# Shaping a nanobody for a Flavobacteriales carrier domain

A phenylalanine sits at the end of a helix in our target, a carrier domain-containing protein from a Flavobacteriales bacterium. The sequence here may be just one domain of that protein, and the binder is a nanobody. Every structure and every effect on binding below comes from computer modelling rather than measurement.

Target: MGIHSNKILIQTEIMTKEDFFNQVEELLELEGELETNADTSIEDILEIDSLGHITLISLIKDSFGVEIKAEDFSQFDTLEDIVSKIGEANFA

Starting nanobody: QVQLQESGGGLVQAGGSLRLSCAASGITISDNNMAWYRQTPGKQRERIAIIYVNGKTYYVDSVKGRFTISRDDAKNTMYLQMNSLIPEDTAVYYCNLIDVGGGDPEEFWGRGTQVTVSS

Co-folded model of the target and the binder:
């Protein structure tokens, strides 16, 4: 009888929505300023960090390979709208 | 017009290897994120590997170290190399393409290919 364990590997998890929101909060330094979740207003984020759309575009491309244009930000009300633009299938 | 066609499934003994292929037509794979899913009867379809346009790959724990997702842009084909197969890998394997081409995201699916791993 063999007791088999999988190799212990350092695993890279597919980014969840919560992982994405946490990254947004961290990169844009929103902690203490805004609650960062699906309902967080894009307008409110950009009032705190006026260049936040550039950071978000970079994060999204690096994490998901998805290109979001700067002009697309006029159609987003909340972070959930960005999640929808990325595509739910690209998250964990 | 978009079609994804899986091939390479079949019966294999435990410890063996298979390579699955997913040939795409009507869409260019190099511009899109792609994934492999699998499903056993009575369970929800599980994503087991994804390859992003930027080349990053991710795997679920149960296949990491044993399976490798890759693609050949010249042949417009994605692959799943499956090594050290175990009976628990028995499932229908599906190819998935997530079109990220500037509009709203759209998913395409293949018909699936059966993989059966005998003990």
């Amino acid at each position: 009888m063999g007791i088999h364990s999988n190799k212990i590997l350092i695993q890279t998890e597919i980014m969840t929505k919560e992982d994405f929101f946490n990254q947004v909060e961290e990169l844009l330094e929103l902690e203490g300023e805004l609650e960062t979740n699906a309902d967080t207003s894009i307008e409110d984020i950009l009032e705190i960090d006026s260049l936040g759309h550039i950071t978000l575009i970079s994060l999204i491309k690096d994490s998901f390979g998805v290109e979001i244009k700067a002009e697309d930000f006029s159609q987003f009300d909340t972070l959930e709208d960005i999640v929808s633009k990325i595509g739910e299938a690209n998250f964990a | 017009q978009v079609q994804l066609q899986e091939s390479g499934g079949g019966l294999v003994q435990a410890g063996g290897s298979l390579r699955l292929s997913c040939a795409a037509s009507g869409i260019t794979i190099s511009d899109n994120n792609m994934a492999w899913y699998r499903q056993t009867p009575g369970k929800q379809r599980e994503r087991i590997a994804i390859i992003y346009v930027n080349g990053k790959t991710y795997y679920v724990d149960s296949v990491k170290g044993r399976f490798t997702i890759s693609r050949d842009d010249a042949k417009n084909t994605m692959y799943l190399q499956m090594n050290s197969l175990i009976p628990e890998d028995t499932a229908v394997y599906y190819c998935n393409l997530i079109d990220v081409g500037g509009g709203d995201p759209e998913e395409f699916w293949g018909r699936g290919t059966q993989v059966t791993v005998s003990s």

Numbering runs sequentially along each chain, not by an antibody scheme. The site comprises the target's Phe64 and its neighbors, a loop from Gln11 to Ile14, and the stretch from Ser84 to the chain's end. Every substitution is made in the nanobody and compared with the incumbent, the best design so far.

## Trial 1

If Val53 to Glu, in CDR2, were adopted, would it be worth keeping for binding?

Prediction: Not especially; binding barely changes. Valine only grazes the target's Gly65, whereas glutamate rests against it and forms a salt bridge with the target's Lys61. The cost of stripping water from both charges may cancel the benefit. Valine stays.

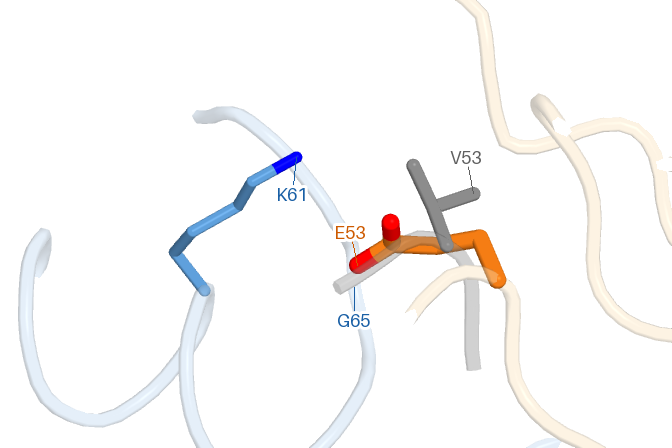
Val53 to Glu near the target's Lys61 and Gly65, with the old side chain gray, the new one orange and target residues blue. In every panel, a dashed line is a polar contact in that particular model; a bond that most other predictions lack is treated as absent in the text.

## Trial 2

Does Asn33 to Phe, in CDR1, leave binding better or worse?

Prediction: Much worse. Asparagine hydrogen-bonds to the target's Asn90 and to the backbone of its Phe64. The variant cannot be placed reliably on the target, plausibly because a bulky ring can make neither bond.

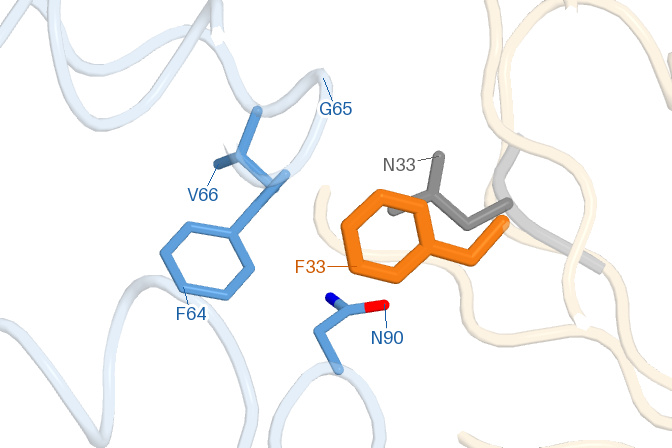
Asn33 to Phe, overlaid on the earlier pose, near the target's Phe64 and Asn90.

## Trial 3

Consider Tyr58 to Asn, in CDR2: is it worth it?

Prediction: Probably not; a steep fall in binding is expected. Tyrosine lies across the target's Thr12, Glu13 and Ile14, and with asparagine no dependable complex emerges. A short amide probably covers too little of that loop.

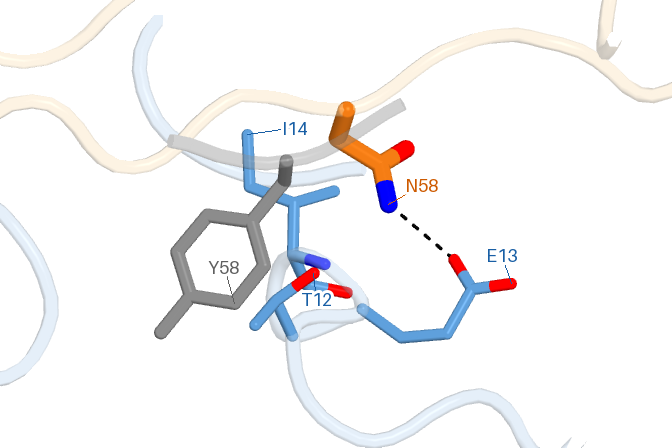
Tyr58 to Asn beside the target's Thr12, Glu13 and Ile14.

## Trial 4

Up, down or flat: where does binding go after Glu107 to Arg, in CDR3?

Prediction: Sharply down. Glutamate leans on the target's Ala89, while the arginine variant has no settled position. The substitution adds length and reverses the charge, but that modest contact does not explain so large a loss.

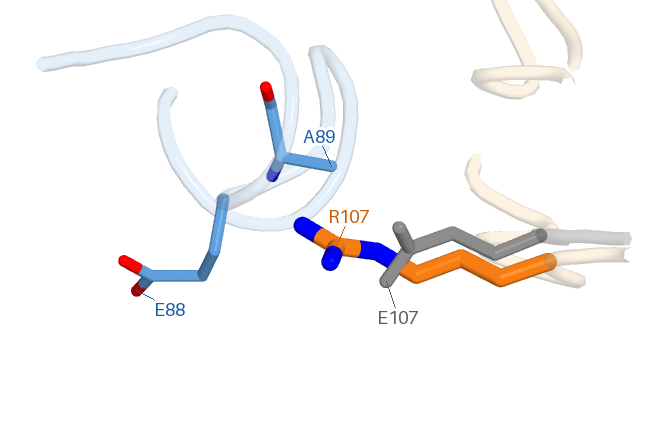
Glu107 to Arg, overlaid on the earlier pose, near the target's Glu88 and Ala89.

## Trial 5

Would Ile98 to Phe, in CDR3, be worth keeping?

Prediction: No, binding declines greatly. Isoleucine makes a nonpolar contact with the target's Ala89; with phenylalanine, the modelled complex becomes uncertain. Both are hydrophobic, so the ring's size or shape is the likelier problem.

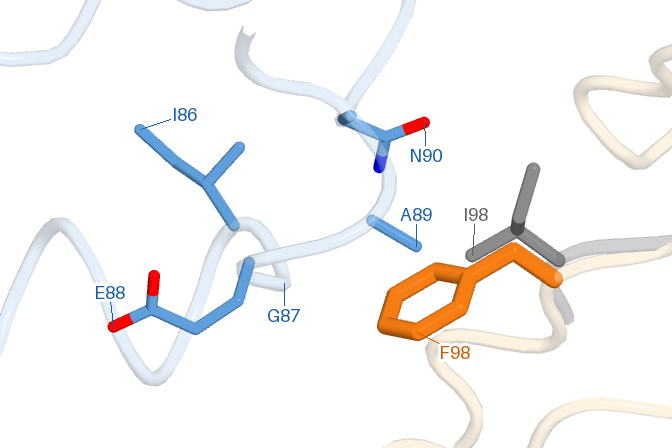
Ile98 to Phe, overlaid on the earlier pose, near the target's Ala89 and Asn90.

## Trial 6

Is binding better or worse than the incumbent's after Ile50 to Val, in CDR2?

Prediction: Worse. Isoleucine meets the target's Ile14, and the valine variant lacks a convincing fit. One carbon shorter, valine may not reach far enough to maintain that hydrophobic contact.

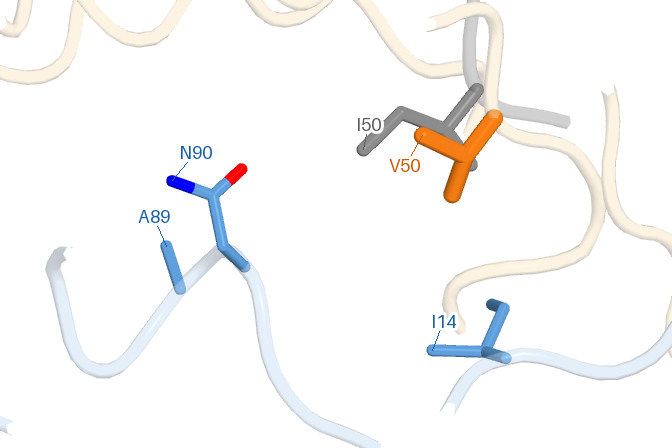
Ile50 to Val near the target's Ile14, Ala89 and Asn90.

## Trial 7

Is Tyr52 to Arg, in CDR2, worth making?

Prediction: Probably not; binding is expected to drop heavily. Tyrosine both presses against the target's Phe64 and hydrogen-bonds to the backbone of its Asn90. Arginine yields no trustworthy complex, perhaps because a flexible, charged chain cannot do both jobs.

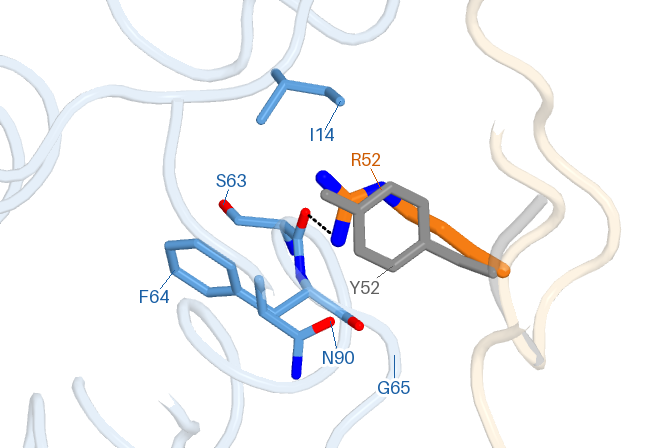
Tyr52 to Arg near the target's Phe64 and Asn90.

## Trial 8

Does Asn33 to Asp send binding up, down or nowhere?

Prediction: Far down. Asparagine's bonds to the target's Phe64 backbone and Asn90 give way to an unresolved fit. Aspartate is nearly the same size, but it is charged and its side chain cannot donate a hydrogen bond. Taken with the phenylalanine result, this suggests the amide itself matters.

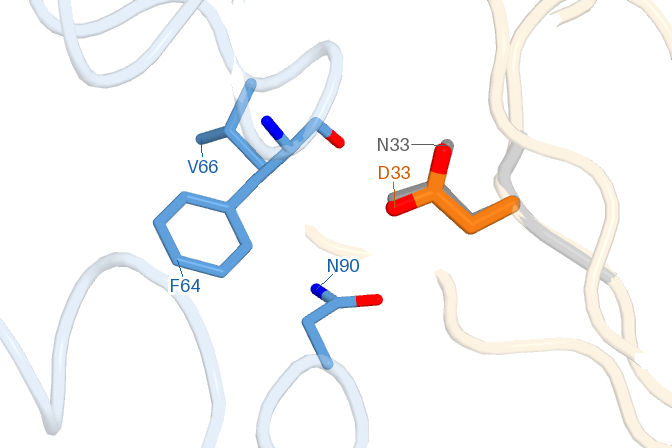
Asn33 to Asp, overlaid on the earlier pose, near the target's Phe64, Val66 and Asn90.

## Trial 9

If Val100 to Thr, in CDR3, were adopted, would it earn its place?

Prediction: Yes, binding improves. Both side chains sit against the target's Val66, so the contacts do not explain the gain. Threonine keeps valine's branched shape, and its hydroxyl may suit a partly polar setting. This design becomes the incumbent.

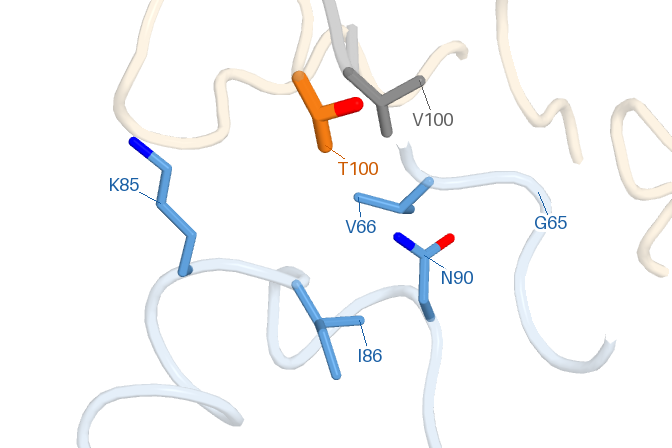
Val100 to Thr near the target's Val66, Lys85 and Asn90.

## Trial 10

Does Tyr52 to Met leave the nanobody binding better or worse?

Prediction: Worse. Methionine preserves the contact with the target's Phe64 but loses the hydrogen bond to its Asn90 backbone. Nonpolar contact alone seems to do only part of tyrosine's work, though it fares better than arginine's charge.

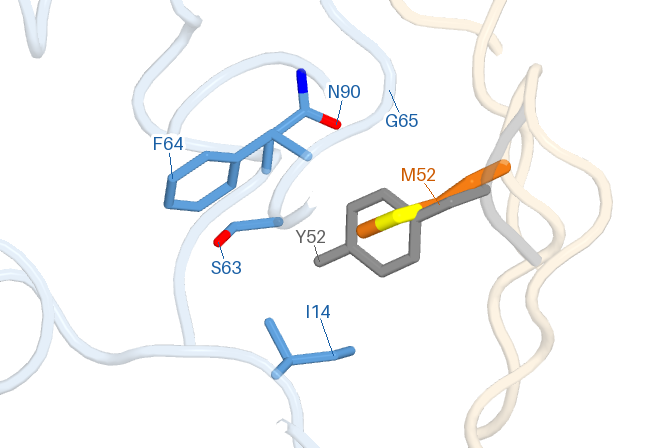
Tyr52 to Met near the target's Phe64 and Asn90.

## Trial 11

What about Tyr58 to Asn again, now with Thr100 present: worth it?

Prediction: Probably not; a large loss is expected. The ring's contact with the target's Thr12, Glu13 and Ile14 again gives way to an unreliable fit. Thr100 apparently cannot compensate.

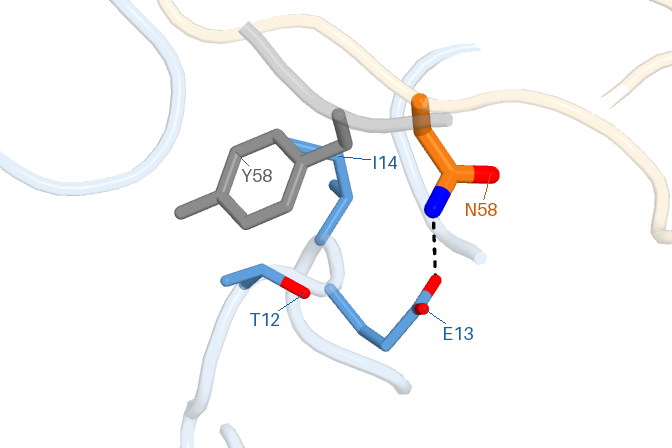
Tyr58 to Asn beside the target's Thr12, Glu13 and Ile14.

## Trial 12

Up, down or flat: how is binding after Lys56 to Arg, in CDR2?

Prediction: Flat. Lysine hydrogen-bonds to the backbone of the target's Asp62. Arginine keeps that bond, and also touches the target's Ser63 and bonds to its backbone. Extra contacts need not add strength, and either long, positive side chain seems adequate. Lysine stays.

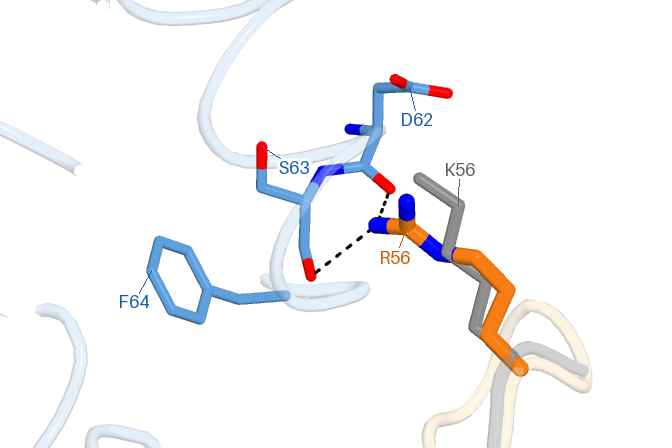
Lys56 to Arg near the target's Asp62, Ser63 and Phe64.

## Trial 13

Would Tyr58 to Asp be worth adopting for binding?

Prediction: No, binding declines. Aspartate keeps contact with the target's Ile14 but loses Thr12 and Glu13, and the nanobody's Lys56 loses its bond to the target's Asp62 backbone. Poor coverage again seems likely, though the contacts leave unclear why asparagine suffers more.

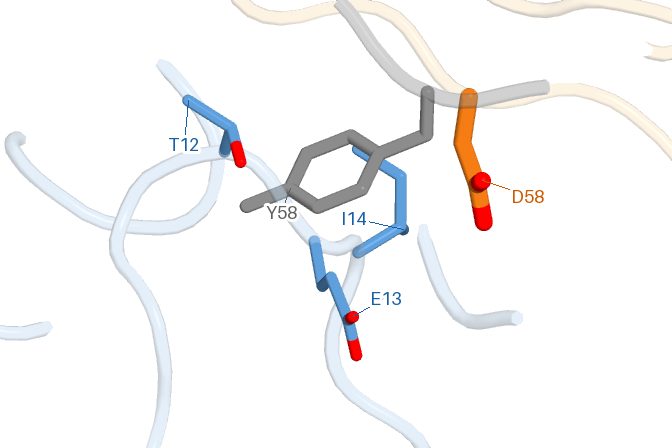
Tyr58 to Asp beside the target's Thr12, Glu13 and Ile14.

## Trial 14

Compared with the incumbent, is binding better or worse with Ile50 to Thr?

Prediction: Worse. Where isoleucine touches the target's Ile14, threonine makes no lasting contact. Since valine also falls short, reach probably matters here, beyond any effect of polarity.

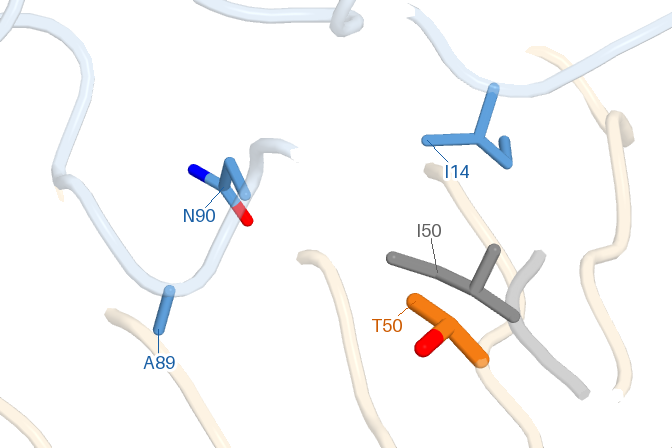
Ile50 to Thr near the target's Ile14, Ala89 and Asn90.

## Trial 15

Consider Val53 to Leu together with Ile98 to His: is the pair worth it?

Prediction: Probably not; binding is expected to fall steeply. Val53 grazes the target's Gly65 and Ile98 rests on its Ala89, but the double variant has no reliable placement. A ring at position 98 echoes Trial 5, although neither substitution can be singled out.

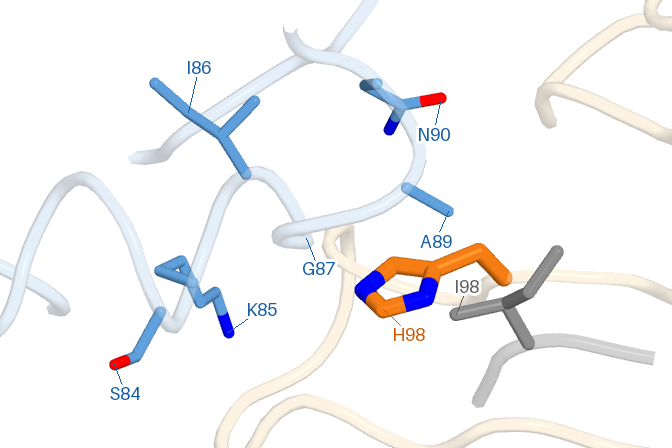
Ile98 to His near the target's Gly87, Ala89 and Asn90.

## Trial 16

Does binding rise, fall or hold after Thr100 to Tyr?

Prediction: It falls sharply. Threonine nestles against the target's Val66, whereas tyrosine leaves the arrangement in doubt. A space that accepts valine and threonine may be too tight for a large ring.

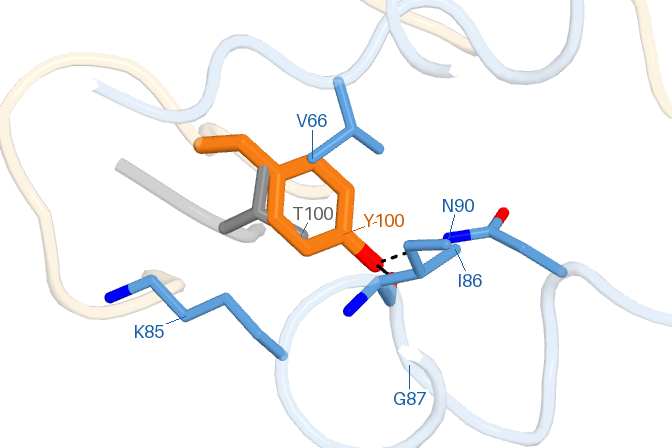
Thr100 to Tyr near the target's Val66, Lys85 and Asn90.

## Trial 17

If Tyr58 to Phe were adopted, would it be worth keeping?

Prediction: Yes, binding improves. The ring still covers the target's Thr12, Glu13 and Ile14. Elsewhere, the nanobody's Tyr52 gains contact with the target's Ser63, and its Asn54 gains a hydrogen bond to the target's Lys61 backbone. The ring appears to be what counts, and shedding the hydroxyl may let CDR2 settle closer. This design becomes the incumbent.

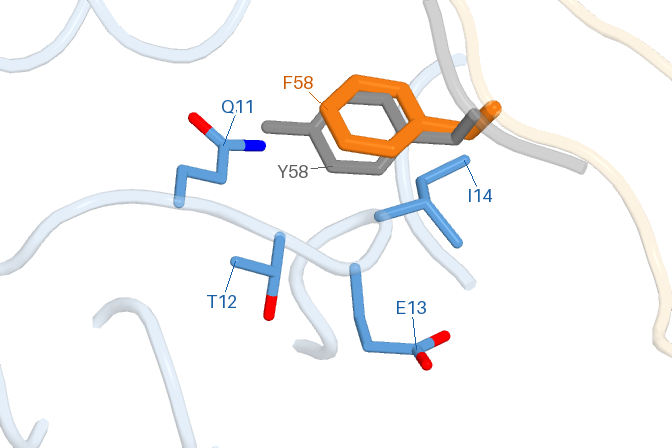
Tyr58 to Phe beside the target's Gln11, Thr12, Glu13 and Ile14.

## Trial 18

Do Val53 to Thr, in CDR2, and Gly103 to Leu, in CDR3, together leave binding better or worse?

Prediction: Much better. Val53 by now rests on the target's Gly65, and threonine turns that contact into a hydrogen bond with the glycine's backbone. Gly103's backbone bond to the target's Lys85 disappears and leucine only brushes that residue, but the nanobody's Gly102 takes over the bond. The new hydroxyl or a shifted CDR3 could be responsible; the trial cannot separate them. Both substitutions are kept.

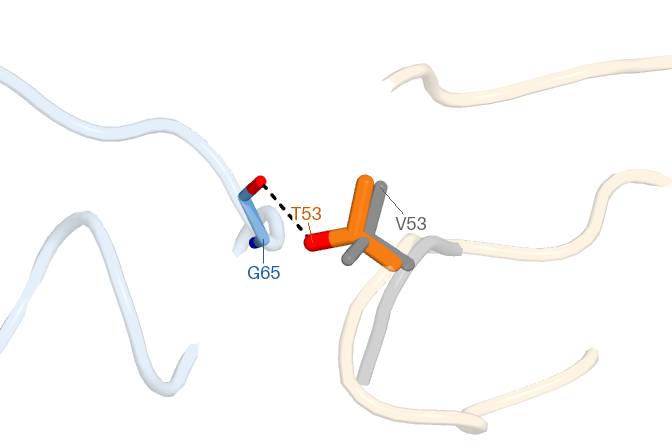
Val53 to Thr beside the target's Gly65.

## The resulting design

The best design overall carries Val53 to Thr, Tyr58 to Phe, Val100 to Thr and Gly103 to Leu. It is predicted to bind far better than the starting nanobody, and its interface is modelled with confidence.

Final nanobody: QVQLQESGGGLVQAGGSLRLSCAASGITISDNNMAWYRQTPGKQRERIAIIYTNGKTFYVDSVKGRFTISRDDAKNTMYLQMNSLIPEDTAVYYCNLIDTGGLDPEEFWGRGTQVTVSS

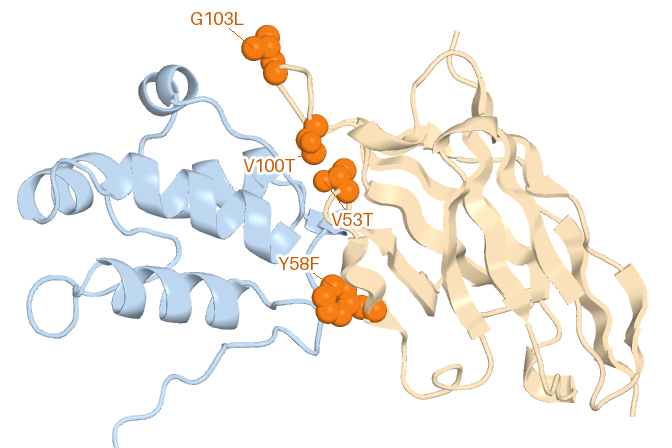
The final complex, with the target pale blue, the nanobody pale orange and the changed side chains as orange spheres.

## What this target wants

Around the target's Phe64, the predictions favor hydrogen bonds, many of them to backbone. The nanobody's Asn33 supplies a neutral amide, and its Tyr52 pairs a ring with a hydroxyl. Thr53 bonds to the target's Gly65, though its benefit is seen only alongside Leu103. Position 56 accepts lysine or arginine; in the final model, lysine bonds to the target's Gln11 and forms a salt bridge with its Asp62.

Against the target's loop around Ile14, the predictions favor nonpolar coverage: a full-length isoleucine at nanobody position 50 and an aromatic ring, preferably phenylalanine, at 58. In CDR3 they favor compact, branched side chains, with Thr100 against the target's Val66 and Ile98 against its Ala89, where Glu107 also rests. The nanobody's Arg47, Asn54, Gly102 and Pro105 make contacts too, but go untested.

The predictions argue against rings at nanobody positions 33, 98 and 100, shorter side chains at 50, small polar ones at 58, aspartate at 33, methionine at 52, and arginine at 52 or 107.